Side-chain substitutions in a minibinder against Hsp70 member 1B

The surface that the binder covers is a mostly helical face of heat shock protein family A (Hsp70) member 1B, from the fish group Euteleosteomorpha. It presents aromatic and aliphatic side chains alongside serines, asparagines and several charged residues. The binder, a 94-residue minibinder, lies against this face with its first and third helices.

Target sequence: VKYKVEDEQQKDKIAAKNSLESFAFNMKNSLQDESMKGKISEEEQKMLLEKCEETISWLENNQLAEKEEFQHKQKELEKVCNPVISKLYQGGRPAGSCGEQARGGSQGPTVEEVD

Starting binder: DSEEGVDALIKLVRIDQKQAHKKVKDADDKEAIKEIDELVDDVINEIEAAAADDDADADDIVSIVFKGLWKIIGVVNEYLEKAKKEKKKKKAKQ

In silico complex, binder last:
Amino acid sequence: VKYKVEDEQQKDKIAAKNSLESFAFNMKNSLQDESMKGKISEEEQKMLLEKCEETISWLENNQLAEKEEFQHKQKELEKVCNPVISKLYQGGRPAGSCGEQARGGSQGPTVEEVD
Amino acid sequence: DSEEGVDALIKLVRIDQKQAHKKVKDADDKEAIKEIDELVDDVINEIEAAAADDDADADDIVSIVFKGLWKIIGVVNEYLEKAKKEKKKKKAKQ
Repeated sequence: VKYKVEDEQQKDKIAAKNSLESFAFNMKNSLQDESMKGKISEEEQKMLLEKCEETISWLENNQLAEKEEFQHKQKELEKVCNPVISKLYQGGRPAGSCGEQARGGSQGPTVEEVD
Repeated sequence: DSEEGVDALIKLVRIDQKQAHKKVKDADDKEAIKEIDELVDDVINEIEAAAADDDADADDIVSIVFKGLWKIIGVVNEYLEKAKKEKKKKKAKQ
């Protein structure tokens, strides 16, 4: 009872922390799921897994951070995820020149940067 | 063009659905499972509708995916908090 105000502020921080933690674990699991095999390049997968693990580690070491810091970390994670999810939708294939190998003879591999 | 991309995004949302089921199954919350499934169906419908909309672009669709993933997390956390609150209420009111 005497901790009511502090308890509510703690709940807000814990809610933000828990949401960010859940997102990082869910994304990590999604990247490692069998149905995502071949849809994300190994380089992009490694980058996102590392970012997710970094976020989880940061959370373990910053449990008393302010709510705004958790929200900032959320935006940082989304910024890293955004281009990968965008490529997932637009290409349906990993970035790079993989498509040229099988079909052959389309376009030059590196001189056209459309992104 | 975008059909394979839409399928990939739907798979991503389905993986999150599975993880959400695991979390609320530990809480034994059948209502949460139903709400999560309805939310996922709504998100998938939004993705498909945006993919069919000539005015929507990739950024719009990616935004739908992110909002959907965050909504799933919100539903899970709300039900887990509700379960904790019911325990406290029974303990305090008995």

In helix 1 of the binder, Ser2, Val6, Ala8, Leu9 and Leu12 cover the patch formed by target Ile85, Leu88 and Tyr89. Farther along, binder Ile15, Asp16 and Gln19 meet the more polar region around target Ser30. Helix 3 runs from target Tyr89, met by binder Ala58 and Ile61, to target Phe23, surrounded by binder Phe66, Leu69, Trp70 and Ile73.

Every structure and binding outcome described here is computed rather than measured. Each step alters the working design, meaning the best design so far, and is compared with it.

Step 1. With D16E and I61M in place, the binder is predicted to roughly match the starting design. Binder Asp16 hydrogen-bonds to target Ser30, and the longer glutamate also reaches target Asn26. Methionine at position 61 rests against target Tyr89, as isoleucine does. Both substitutions preserve the local chemistry, and the added hydrogen bond brings no evident net gain. Neither is kept.

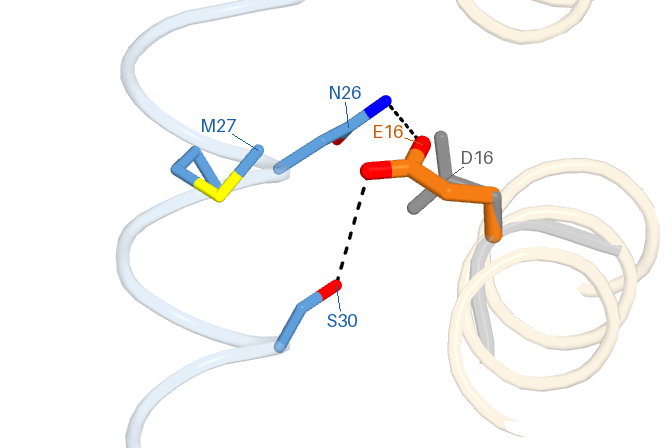
D16E beside target Asn26, Met27 and Ser30, with the old side chain in gray, the new one in orange and the target residues in blue. These views use one predicted model apiece and draw its polar contacts as dashes; the description keeps to bonds found in a majority of the models.

Step 2. Introducing D16Q and W70R keeps the predicted affinity about the same. Binder Gln16 retains the hydrogen bond to target Ser30 and also bonds to the side chain and backbone of target Asn26. Binder Trp70 lies across target Ser19, Leu20, Phe23 and Gln74 and hydrogen-bonds to Glu78, whereas arginine gives up that coverage for a salt bridge with Glu78. Polar gains may offset the lost packing. The starting design stays.

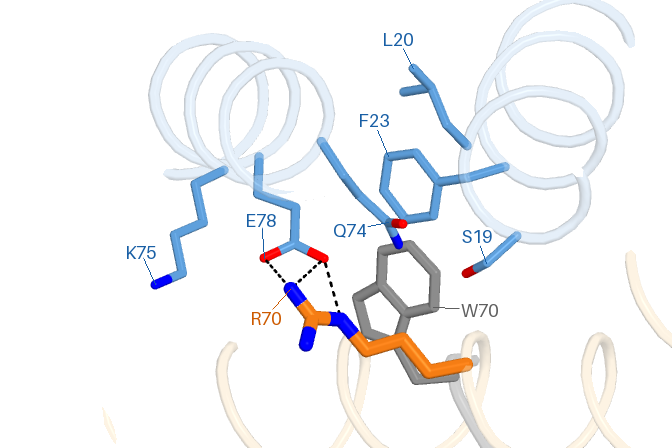
W70R with target residues including Phe23, Gln74 and Glu78.

Step 3. Adding G5I and I61Y should make binding much weaker. Binder Gly5 only grazes target Leu88 and Tyr89, and binder Ile61 meets the same tyrosine. The variant cannot be placed reliably on the target, so its contacts are unknown. Enlarging both residues plausibly crowds this end of the interface, although neither can be blamed alone. Both are discarded.

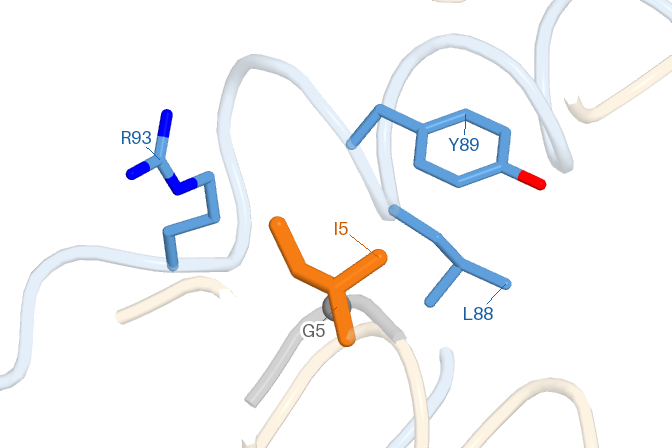
G5I with target Leu88, Tyr89 and Arg93.

Step 4. With A58D and I61W in place, the binder is predicted to fall far short of the working design. Binder Trp61 still meets target Tyr89, but Asp58 loses the contact that alanine makes with that ring. Helix 1 is affected too, as binder Leu12 parts from target Ile85. A charge at a nonpolar contact, an oversized ring, or both may unsettle the fit. The pair is dropped.

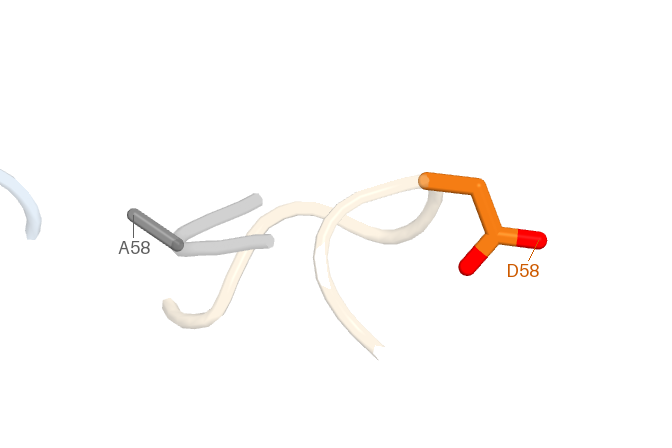
A58D, with the old binder laid onto the new pose.

Step 5. Introducing G5V and K23A sharply lowers the predicted affinity. Binder Lys23 has only marginal contact with target Asn26 beforehand, and no dependable bound structure emerges afterward. As in step 3, a branched side chain replaces binder Gly5, which suggests that there is little room beside target Leu88 and Tyr89. Each case includes a second substitution, so this remains an inference. Neither change is kept.

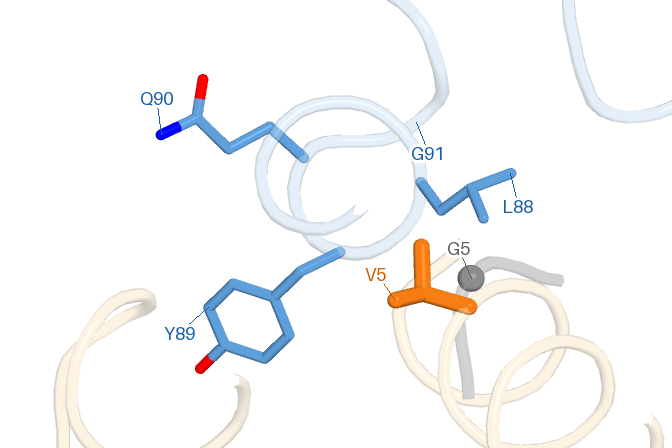
G5V with target Leu88, Tyr89, Gln90 and Gly91.

Step 6. Adding A8D and F66M should make binding tighter. Binder Asp8 keeps alanine's contact with target Leu88 and forms a salt bridge with target Lys39, a positive charge that lies near the binder's own Lys11. Binder Met66 loses phenylalanine's contact with target Asn82 but still fits against Phe23, Glu78, Cys81 and Ile85, while binder Val65 now reaches target Ile85. Better charge pairing and a more flexible hydrophobic side chain could each contribute. Both substitutions enter the working design.

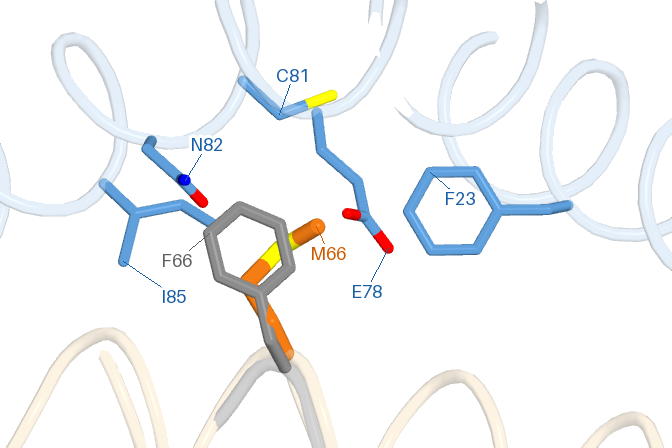
F66M with target Phe23, Glu78, Cys81, Asn82 and Ile85.

Step 7. With Q19L and I61L in place, the binder is expected to perform about as well as the new working design. Binder Gln19 here hydrogen-bonds to target Asn29, Ser30 and the backbone of Asn26. Leucine cannot form these bonds but stays against Asn26 and Asn29, and binder Leu61 keeps the contact with target Tyr89. Surface hydrogen bonds compete with water, which may explain why their loss seems to cost little. The working design is unchanged.

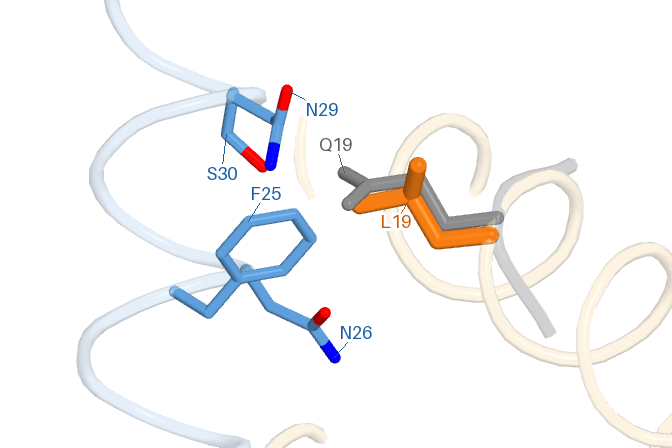
Q19L with target Phe25, Asn26, Asn29 and Ser30.

Step 8. Introducing A58V and W70R leaves the computed affinity about where it is. Binder Val58 adds target Ser86 to alanine's contacts with Tyr89 and Gln90. Binder Arg70 again trades tryptophan's broad coverage for a salt bridge with target Glu78, and binder Leu69 loses touch with target Phe23. The gains and losses may cancel, and neither substitution is carried forward.

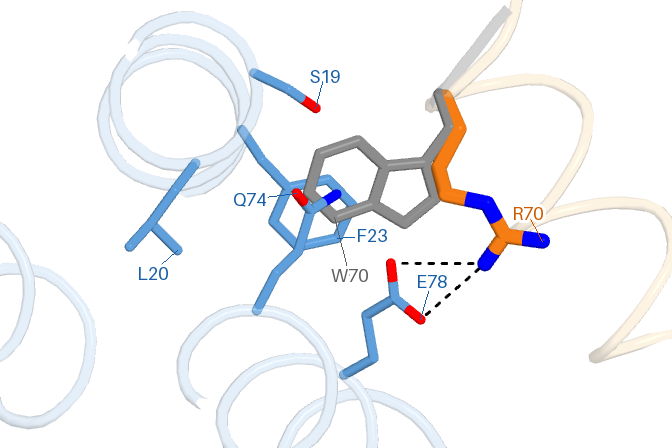
W70R with target Ser19, Leu20, Phe23, Gln74 and Glu78.

Step 9. Adding S2P and Q19L should make little difference to binding. Binder Ser2 has no persistent target contact in the working design, and proline, often tolerated at the start of a helix, merely brushes target Tyr89. Binder Leu19 again touches target Asn26 and Asn29 without hydrogen bonds, supporting the view that glutamine's amide is dispensable. The pair is not adopted.

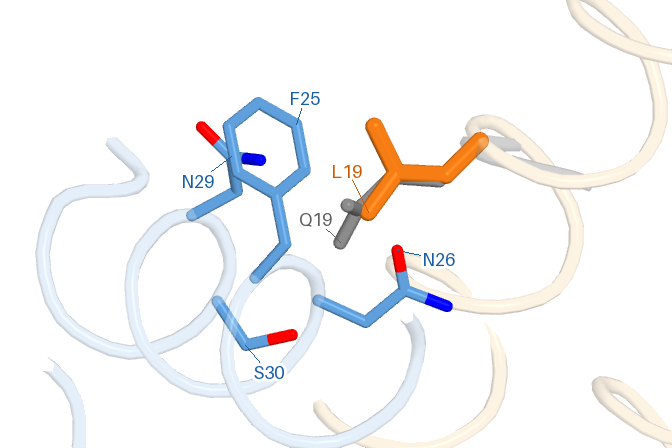
Q19L shown among target Phe25, Asn26, Asn29 and Ser30.

Step 10. With L9F and W70D in place, the binder is predicted to underperform the working design by a wide margin. Binder Phe9 keeps leucine's contact with target Tyr89 but exchanges Leu88 for Ile85. Binder Asp70 hydrogen-bonds to target Gln74, yet it sheds tryptophan's packing and puts a negative charge near target Glu78. Since arginine sheds the same packing without such a decline, repulsion is a likely contributor, though the bulk of Phe9 may also matter. Both are rejected.

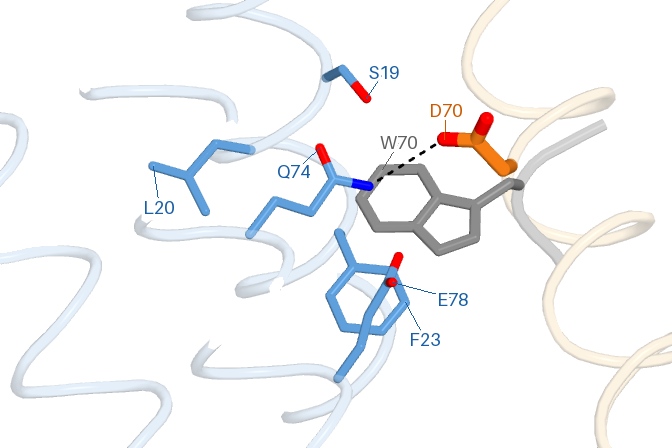
W70D with target Ser19, Leu20, Phe23, Gln74 and Glu78.

Step 11. Introducing L9M and I15N roughly preserves the modelled affinity. Binder Met9 retains target Leu88 and Tyr89 and extends to Ile85. Binder Asn15 gives up isoleucine's contacts with target Asp33 and Met36, and hydrogen-bonds to Ser30 and the backbone of Asn26 instead. This chemically mixed part of the target appears to accept either a nonpolar or a polar partner. The working design stands.

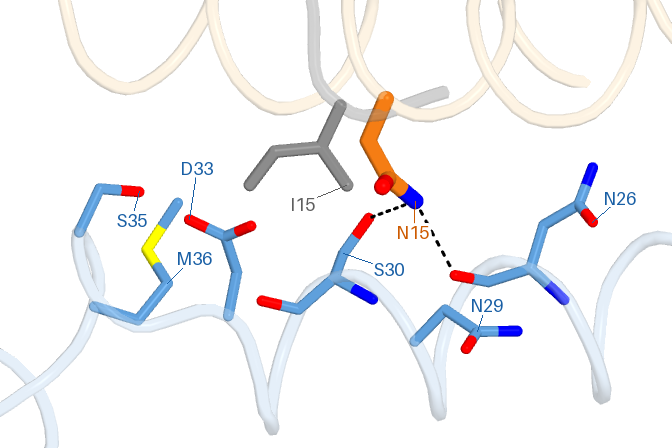
I15N with target residues including Asn26, Ser30, Asp33 and Met36.

Step 12. Adding Q19N and I73T should leave binding much the same. The shorter binder Asn19 hardly reaches target Asn29 and Ser30. Binder Thr73, branched like isoleucine, stays against target Ser22 and Phe23, losing Ser19 but gaining a hydrogen bond to Asn26. That bond and a new salt bridge between binder Lys18 and target Asp33 may make up for the losses. Neither substitution is retained.

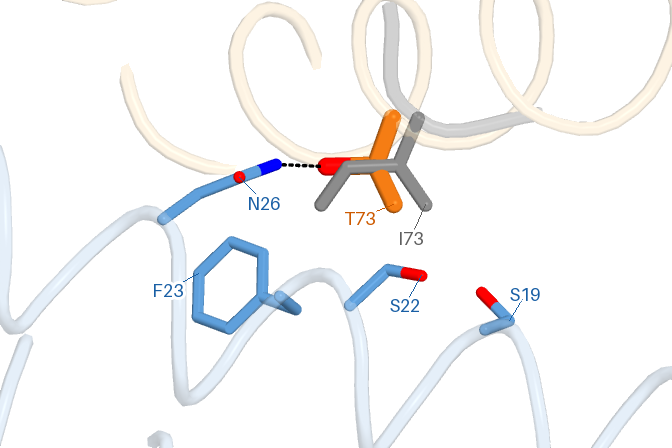
I73T with target Ser19, Ser22, Phe23 and Asn26.

Step 13. With D1E and E4D in place, the binder is computed to be about level with the working design. Binder Asp1 skims target Gly92 and Pro94, and binder Glu4 forms a salt bridge with target Lys39. Neither replacement holds a lasting contact. The Glu4 bridge therefore seems to add little, perhaps because binder Asp8 already pairs with that lysine. The changes are set aside.

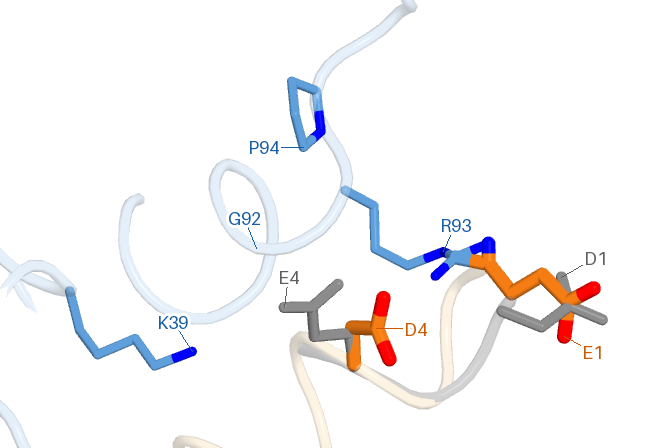
E4D and D1E with target Lys39, Gly92, Arg93 and Pro94.

Step 14. Introducing D1S and W70R raises the predicted affinity. Binder Ser1 removes a negative charge and makes only glancing contact with target Tyr89. Binder Arg70 replaces tryptophan's contacts with the salt bridge to target Glu78, while binder Val65, Met66 and Leu69 lose target Ile85, Cys81 and Phe23, respectively. These contacts do not readily explain the gain. W70R also appears in steps 2 and 8 without a net benefit, so the cause may be D1S or the combination. Both join the working design.

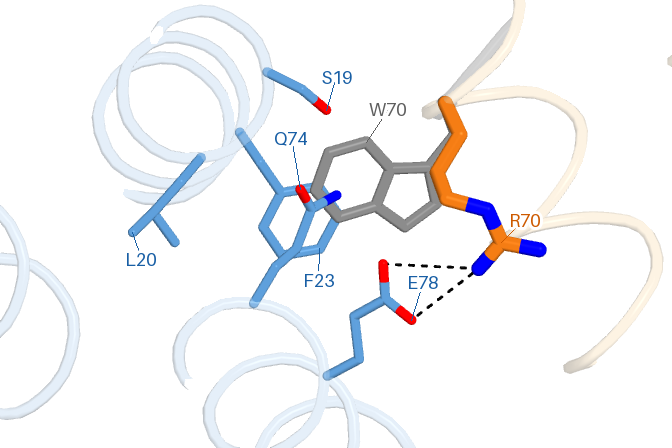
W70R shown among target Ser19, Leu20, Phe23, Gln74 and Glu78.

Step 15. Adding E4W and I73H should make binding far weaker. In the working design, binder Glu4 now forms a salt bridge with target Arg93, and binder Ile73 sits against target Ser22 and Phe23. The variant yields no trustworthy bound arrangement to examine. Tryptophan removes the charge and adds bulk next to binder Gly5, while histidine's ring may fit poorly where isoleucine and threonine are accepted. Either could be responsible, and both are discarded.

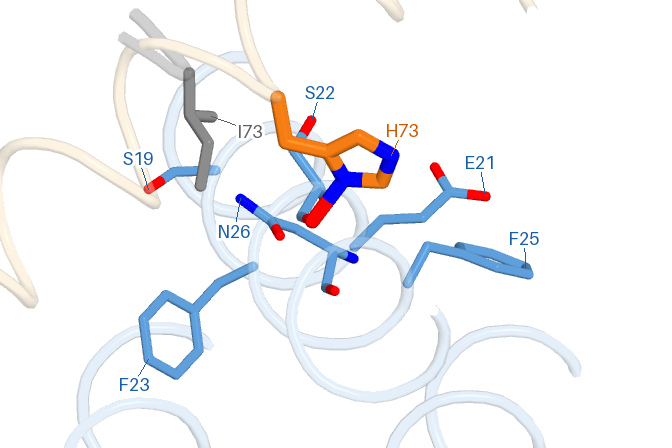
I73H with target residues including Ser19, Ser22, Phe23 and Asn26.

Step 16. With Q19L and A58V in place, the binder is predicted to roughly equal the working design. Binder Leu19 loses the hydrogen bond to target Asn29 but touches both Asn26 and Asn29, and binder Val58 again reaches target Ser86. As in the earlier steps with these substitutions, both seem tolerated without being useful. Neither is kept.

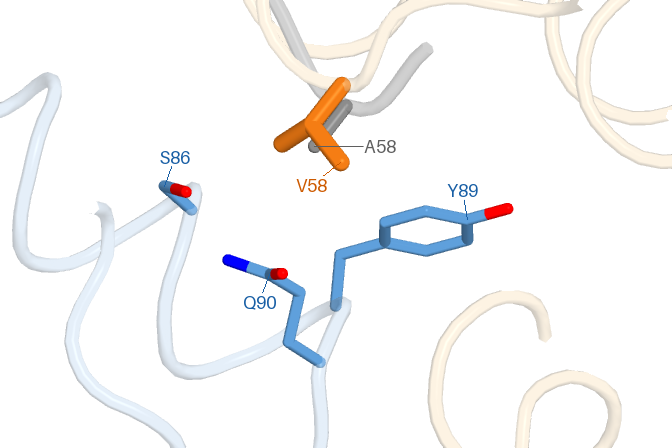
A58V with target Ser86, Tyr89 and Gln90, the old binder being laid onto the new pose.

Step 17. Introducing K11Y and R70H lowers the predicted affinity. Replacing binder Lys11 removes a like charge near target Lys39, but the tyrosine finds no stable partner. Binder His70, shorter than arginine and mostly uncharged at neutral pH, leans on target Gln74 and forms no salt bridge with Glu78. Losing that bridge is a plausible cause, although the effect of K11Y cannot be separated. The pair is rejected.

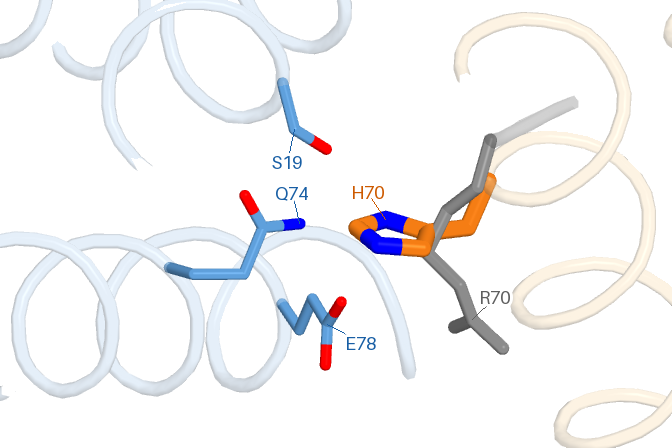
R70H with target Ser19, Gln74 and Glu78.

Step 18. Adding D16Q and A58V should make binding no appreciably different. Binder Gln16 again hydrogen-bonds to target Asn26 as well as Ser30, and binder Val58 adds target Ser86. As in step 2, binder Leu12 loses target Ile85, so the polar gain may come at the price of hydrophobic contact. The working design is left as it is.

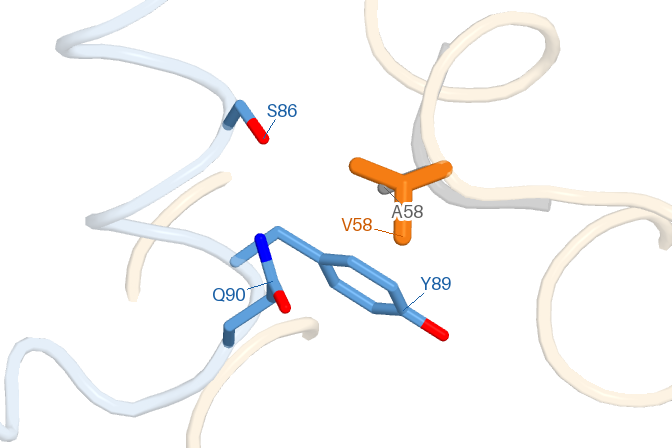
A58V with target Ser86, Tyr89 and Gln90.

The best design overall is that of step 14, which carries D1S, A8D, F66M and W70R. It is predicted to bind better than the starting design, and its interface is modelled with confidence.

Final binder: SSEEGVDDLIKLVRIDQKQAHKKVKDADDKEAIKEIDELVDDVINEIEAAAADDDADADDIVSIVMKGLRKIIGVVNEYLEKAKKEKKKKKAKQ

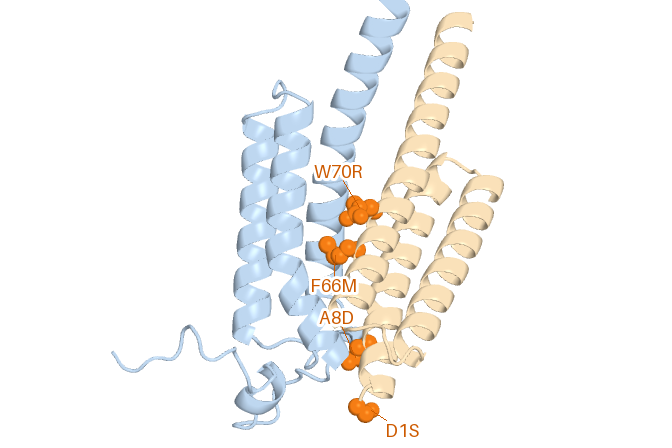
The whole final complex, with the target in pale blue, the binder in pale orange and the side chains that differ from the start as orange spheres.

For this target, the predictions favor medium-sized hydrophobic side chains supported by complementary charges. Binder Val6, Leu9, Leu12, Ala58, Ile61 and Val62 cover the patch at target Ile85, Leu88 and Tyr89, while binder Met66 and Ile73 cover target Phe23. Methionine appears acceptable at binder position 9, valine at 58, leucine or methionine at 61, and threonine at 73.

The favored charges are an aspartate at binder position 8, facing target Lys39, and an arginine at position 70, facing target Glu78, although each gain comes with a second substitution and tryptophan also serves at 70. Binder positions 15, 16 and 19, near target Asn26 and Ser30, are more permissive, and extra hydrogen bonds there bring no clear predicted benefit.

The predictions argue against branched side chains in place of binder Gly5, and against aspartate or histidine at position 70. They also cast doubt on aspartate at 58 and on aromatic rings at 4, 9, 61 and 73, though each of these cautions rests on substitutions made in pairs.